# Substitutions in a minibinder against a MoaD/ThiS family protein

The target is a MoaD/ThiS family protein from a Desulfurococcaceae archaeon.

Target sequence: MPVLRVHVLSDRLAKLLQCNEASIKVESGSYSINELIELISSHIHNIKSVLEKMRDSIFVAINGQVRYNYDEKIDVVDDVKIVIFEVGAGG

Starting binder, 88 residues: PEIEEEAREYLEELFKRLGMEEELKKYTIEFDFSKRDGEFDGDIIFRDENGNALAALEDLFDKMSEEQREDLAAAFREIFEKAEEALQ

Computed backbone of the complex, before any changes:
């Protein structure tokens, strides 16, 4: 089974989520980023609410691709690295 | 391609301000901006000399402080917003 390898590259986000990484086994298939977040919520239970509240403050990179549209499908056939990072406010 | 050239120049200016101009030369930057059914979609991709996007982004982020990564993310947002506006 493919594994989603999640890395949270923000100290603030990691504190809010109470972890900085997770590994989630998933079925092979086609998933949107929003669907992947739902699957991740089984391990990081508040990830949906945190990311929804901070939607304009974060980006998600899938296997090194910084993606804008969270509704577009991504084929998951092997392990996927998911990096979540924060947009700076300046300062 | 005018949008892509502007985006590339913006990133080049950012990396110069971060003192990372030479690091940026190690990568190829690709942009994939499109509009379909009135919806904008975009990707920004760094690739290393072997064309590997995952390895490139990991290498780049390992060399950046959290603040520098946040500045890069703000640039990504600006680039996406400008591309969306241009493709309306």
């Amino acid at each position: 089974m493919p594994v989603l390898r999640v890395h949270v590259l923000s100290d603030r986000l990691a504190k809010l989520l109470q972890c900085n990484e997770a590994s989630i086994k998933v079925e092979s298939g086609s998933y949107s980023i929003n669907e992947l977040i739902e699957l991740i919520s089984s391990h990081i239970h508040n990830i949906k609410s945190v990311l929804e509240k901070m939607r304009d403050s974060i980006f998600v990179a899938i296997n090194g691709q910084v993606r804008y549209n969270y509704d577009e499908k991504i084929d998951v056939v092997d392990d996927v690295k998911i990096v979540i990072f924060e947009v700076g406010a300046g300062g | 391609p005018e949008i892509e050239e502007e985006a590339r120049e913006y990133l080049e200016e950012l990396f110069k301000r971060l003192g990372m101009e030479e690091e940026l030369k190690k990568y190829t930057i690709e942009f994939d901006f499109s509009k379909r059914d009135g919806e904008f979609d975009g990707d920004i991709i760094f690739r290393d000399e072997n064309g590997n996007a995952l390895a490139a982004l990991e290498d780049l982020f390992d060399k950046m402080s959290e603040e520098q990564r946040e500045d890069l993310a703000a640039a990504f947002r600006e680039i996406f917003e400008k591309a969306e506006e241009a493709l309306q």

The site spans target strand residues, including F59, Q65 to R67 and F85, plus nearby loops and the helical residues D11 and R12. All structures and binding outcomes here are computed predictions, not measurements. Each trial modifies the baseline, the best binder so far, and is compared with it.

## Trial 1: I to V at position 44, E to A at position 70, E to R at position 84

The binder's I44 and E70 form backbone hydrogen bonds with target V66 and G88, respectively, and its E84 hydrogen-bonds to target Y68. The model's output for these substitutions is impaired binding. Both backbone bonds survive, but the binder's R84 only grazes target Y68. That lost bond may contribute, though no substitution is tested alone.

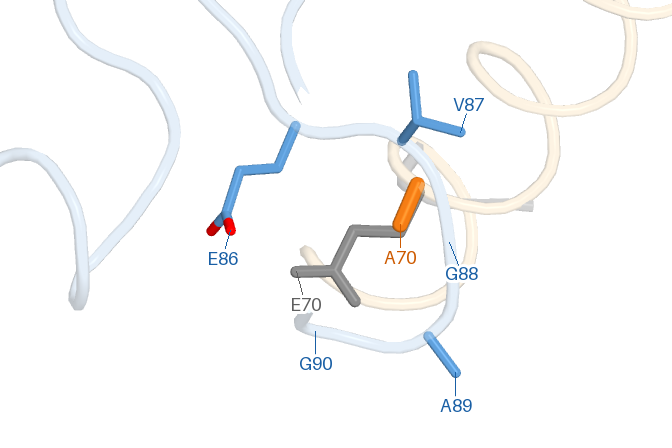
E to A at position 70 near target E86 to G90, with the old side chain gray, the new orange and target residues blue. Each close-up shows one of several predicted models, with close polar atoms joined by dashes; the text counts only contacts that most of the models share.

## Trial 2: G to Y at position 42

The binder's G42 pairs backbone to backbone with target Y68. With tyrosine, the binder is predicted to bind far less avidly. No reliable complex emerges, perhaps because strand pairing here leaves no room for a ring.

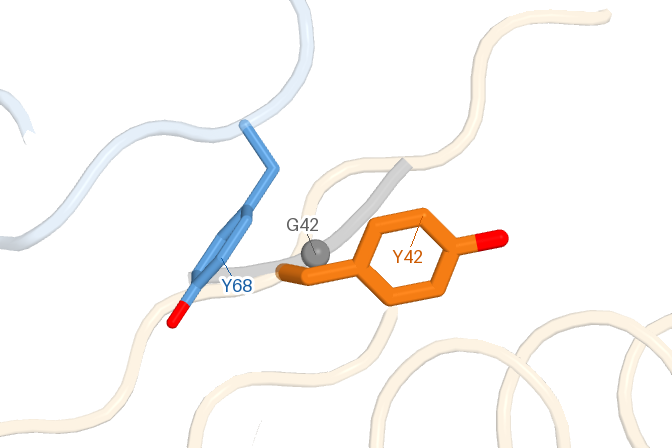
G to Y at position 42, beside target Y68.

## Trial 3: F to L at position 61

The binder's F61 rests against target L9 and F85. Predicted affinity with leucine is compromised. It keeps target L9 but loses F85, suggesting that the larger ring is needed to span both.

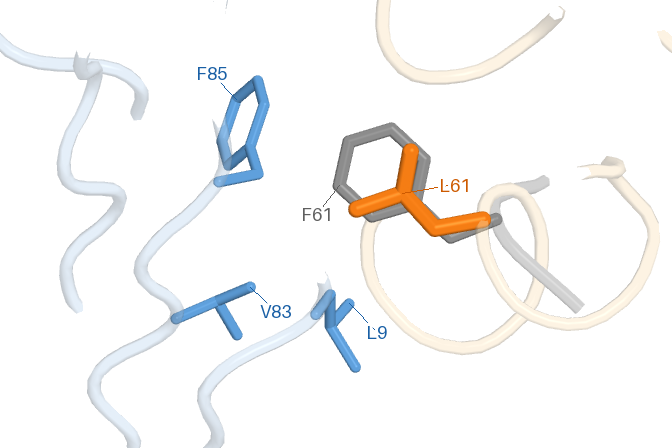
F to L at position 61, with target L9, V83 and F85.

## Trial 4: F to I at position 80

The binder's F80 lies against target F59, V66 and Y68. Where isoleucine replaces it, modeled affinity drops sharply. The binder cannot be placed with confidence; a smaller, branched side chain probably fills this largely aromatic patch poorly.

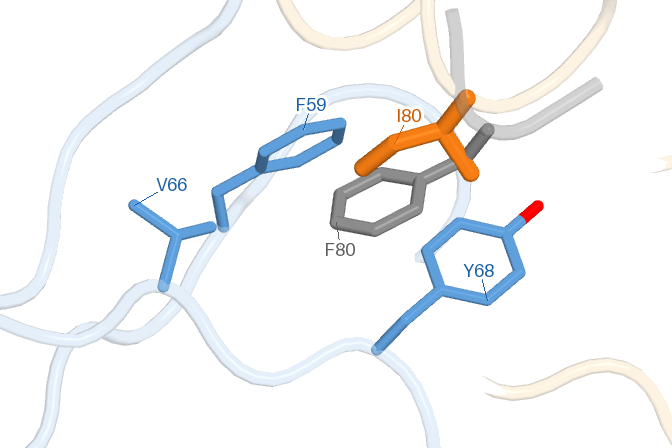
F to I at position 80, with target F59, V66 and Y68.

## Trial 5: F to N at position 40, A to F at position 53, L to Y at position 54

The binder's F40 contacts target Y68, its A53 skims target N63 and G64, and its L54 meets target N63 and K81. The model reports severely impaired binding. With no dependable structure, the lost ring cannot be separated from the added bulk as a cause.

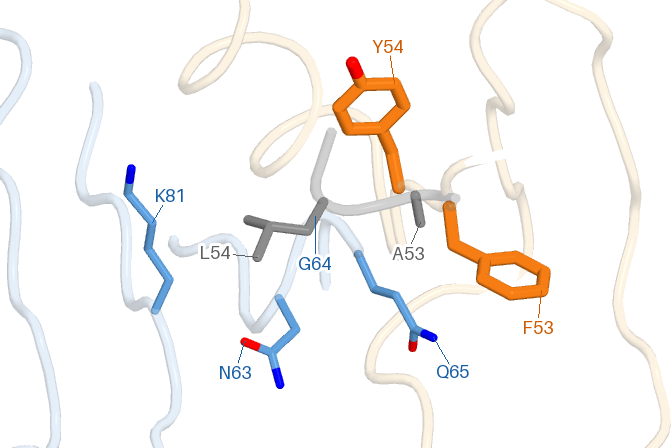
A to F at position 53 and L to Y at position 54, overlaid on the earlier pose near target N63 to Q65 and K81.

## Trial 6: E to D at position 66

The binder's E66 touches target S10 and D11 and hydrogen-bonds to the D11 backbone, despite nearby negative charges. With aspartate, the binder is expected to bind much less avidly. The shorter side chain apparently cannot reach those contacts, yet remains near the like charge of target D11.

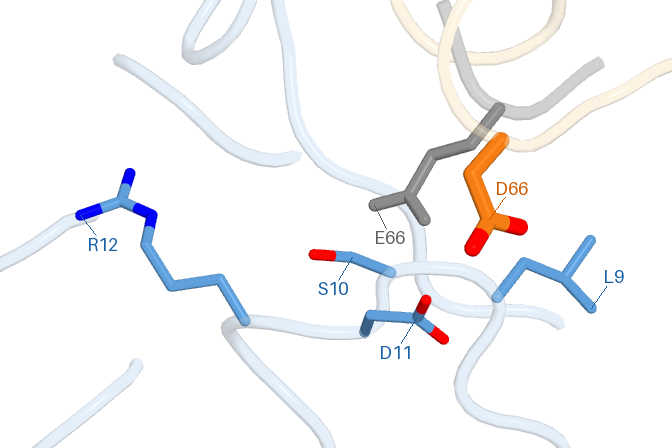
E to D at position 66, with target L9 to R12.

## Trial 7: E to T at position 58

The binder's E58 lies along target K81 and forms a salt bridge with it. Predicted affinity with threonine is badly compromised. No trustworthy complex results, plausibly because a short, neutral side chain cannot replace that charge pair.

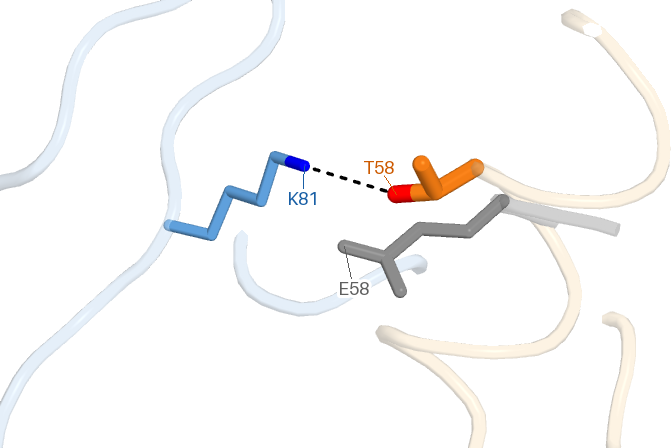
E to T at position 58, beside target K81.

## Trial 8: E to N at position 58, A to K at position 73

The binder's E58 bridges to target K81, while its A73 nestles against target F85 and V87. Where both are replaced, computed affinity falls steeply. The binding arrangement becomes uncertain. Losing the acid again, or crowding lysine into a nonpolar spot, could each be responsible.

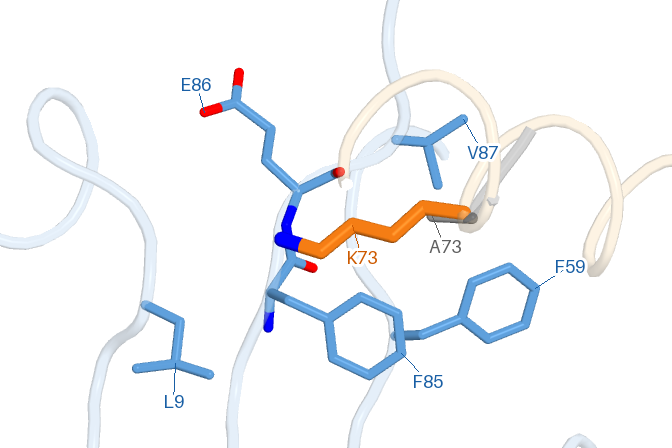
A to K at position 73, overlaid on the earlier pose near target F85 and V87.

## Trial 9: I to L at position 44, L to I at position 57

The binder's I44 pairs with the backbone of target V66, and its L57 touches target G64. The model's output is greatly impaired binding. No convincing placement is found, and the contacts do not explain why exchanging these isomers costs so much.

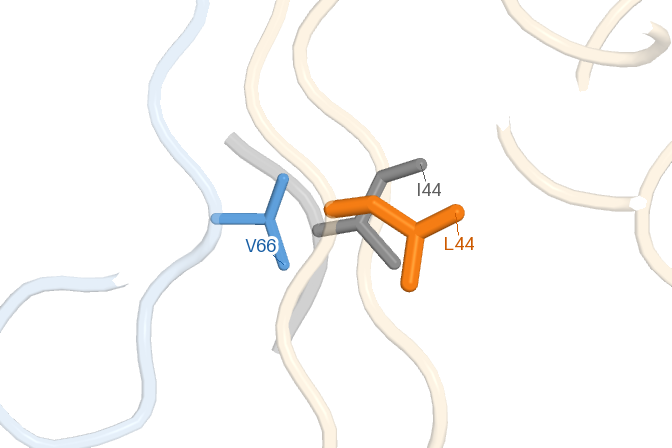
I to L at position 44, beside target V66.

## Trial 10: D to E at position 43

The binder's D43 forms a salt bridge with target R67. With glutamate, the prediction is that it binds less avidly. The bridge persists, but the binder's D41 and E66 lose packing against target N69 and D11, respectively. The longer side chain may shift the fit.

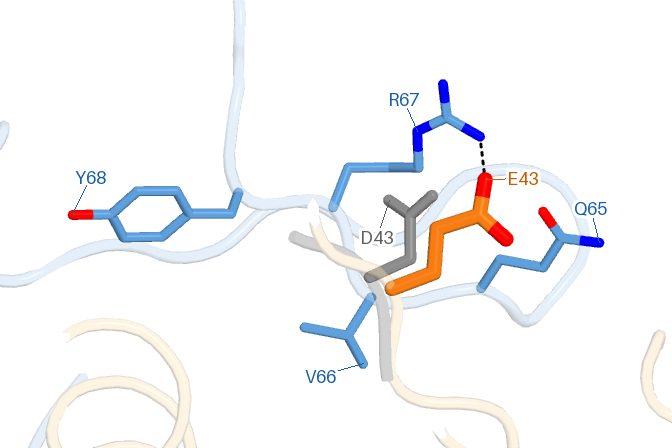
D to E at position 43, with target Q65 to Y68.

## Trial 11: D to T at position 43

The baseline still has D43 bridging to target R67. Predicted affinity with threonine is improved, and this becomes the baseline. The binder's T43 contacts target Q65, its D41 takes over the R67 bridge, and its F40 gains a backbone hydrogen bond to target N69. Threonine's preference for strands may suit this position better than either acid.

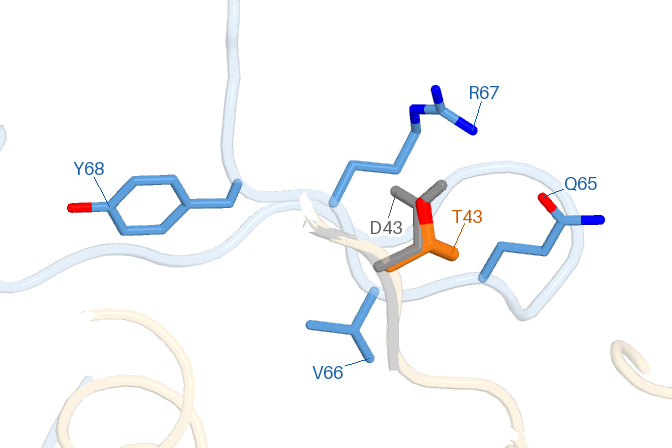
D to T at position 43, with target Q65 to Y68.

## Trial 12: A to S at position 74

The binder's A74 only brushes target V87 and G88. Where serine is introduced, modeled affinity is roughly preserved, so the baseline keeps alanine. Serine hydrogen-bonds to the target's G88 backbone, but the binder's D41 loses its bridge to target R67, possibly offsetting the gain.

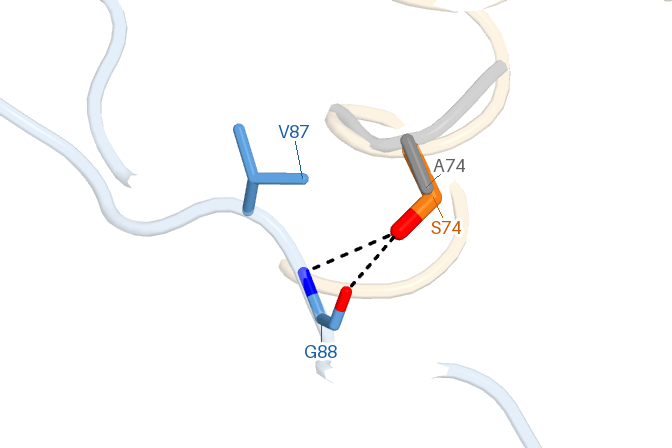
A to S at position 74, with target V87 and G88.

## Trial 13: E to R at position 2, E to Q at position 39

The binder's E2 has no lasting target contact, and its E39 just grazes target N69. The model reports improved binding, and both substitutions enter the baseline. Neither adds a contact, although the binder's A53 now settles against target G64. Reduced negative charge might help, but the contacts offer little explanation.

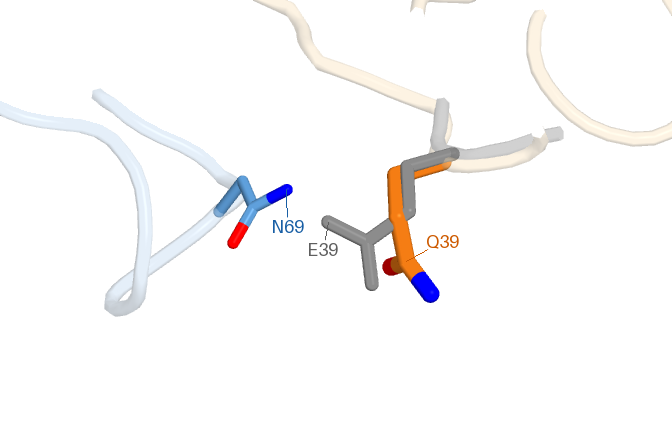
E to Q at position 39, beside target N69.

## Trial 14: E to P at position 66, E to D at position 70

The binder's E66 hydrogen-bonds to the target's D11 backbone, and its E70 contacts target E86 and G88. With these substitutions, the binder is expected to bind far less avidly. The complex cannot be modeled reliably. Proline lacks glutamate's hydrogen-bonding reach and may disturb the helix, but aspartate could also contribute.

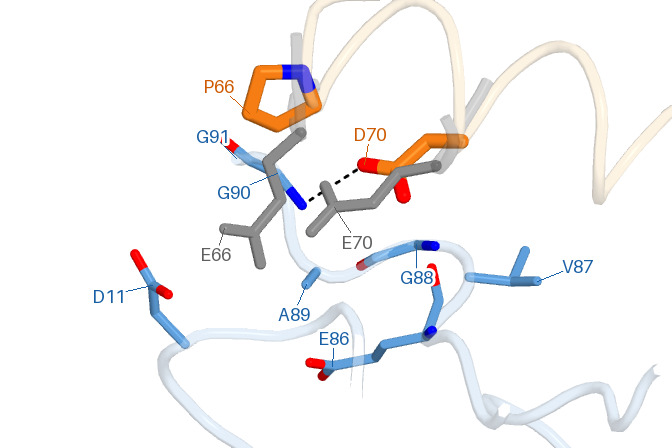
E to P at position 66 and E to D at position 70, near target D11 and E86 to G91.

## Trial 15: A to W at position 53, F to K at position 76

The binder's A53 touches target G64, and its F76 sits against target F59, V66 and F85. Predicted affinity for the pair is heavily compromised. The binder docks differently, with tryptophan against target L9, V83, F85 and G90 and lysine making no sustained contact. Either the added bulk or the lost ring could drive the move.

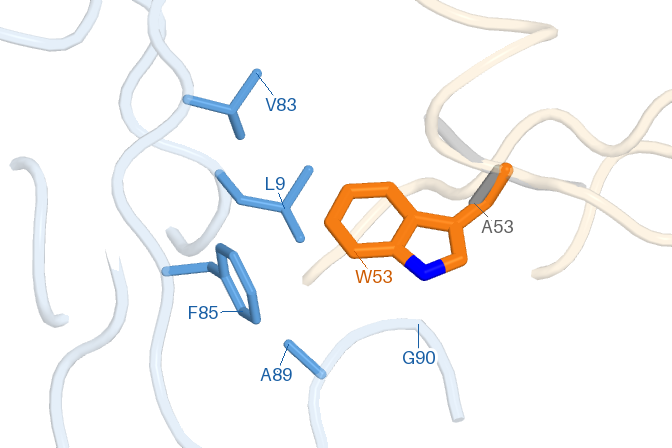
A to W at position 53, with the old binder overlaid on the new pose near target L9, V83, F85 and G90.

## Trial 16: D to N at position 41, I to T at position 45, L to F at position 57

The binder's D41 touches target N69 near the like-charged E72, its I45 meets target Q65, and its L57 contacts target G64. Where these substitutions are made, predicted affinity climbs, and all are kept. The binder's N41 hydrogen-bonds to target N69, its T45 retains target Q65, and its F57 reaches target A61, G64, V83 and F85. Broader nonpolar contact and less repulsion are both plausible reasons, though neither is isolated.

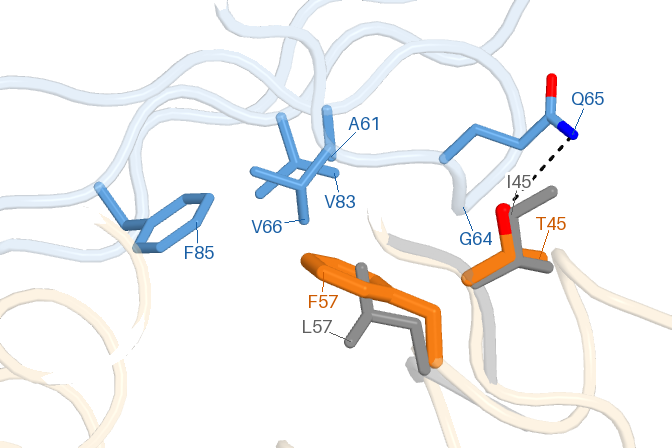
I to T at position 45 and L to F at position 57, with target A61, G64 to V66, V83 and F85.

## The final design

The best design combines the substitutions from trials 11, 13 and 16. It has a confidently modeled interface and is predicted to bind far better than the start.

Final binder: PRIEEEAREYLEELFKRLGMEEELKKYTIEFDFSKRDGQFNGTITFRDENGNALAAFEDLFDKMSEEQREDLAAAFREIFEKAEEALQ

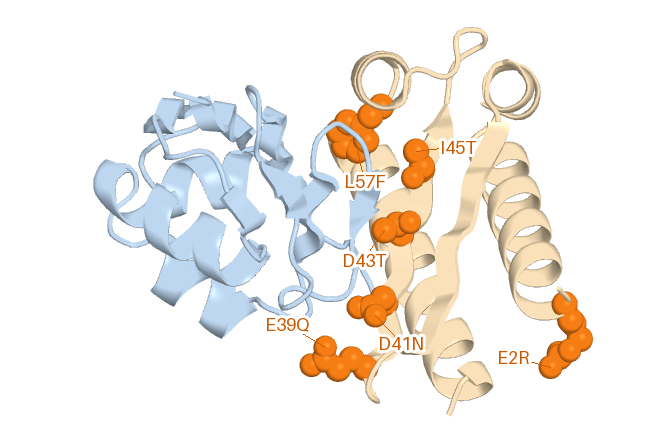
The final complex, with the target pale blue, the binder pale orange and substituted side chains as orange spheres.

## What this target wants

The predictions favor a binder strand that pairs with target V66 and Y68 through positions 44 and 42, with glycine at 42 and threonine at 43. They favor phenylalanine at binder positions 61 and 80, over the nonpolar surface around target L9, F59, V66 and F85. Phenylalanine at 57 and 76, alanine at 73 and asparagine at 41 also fit, though that evidence comes from combined substitutions.

At the edges, they favor glutamate at binder position 58 to meet target K81, and at 66 to reach the target's D11 backbone. They argue against bulk at 42, smaller aliphatic replacements at 61 and 80, and shortening either glutamate.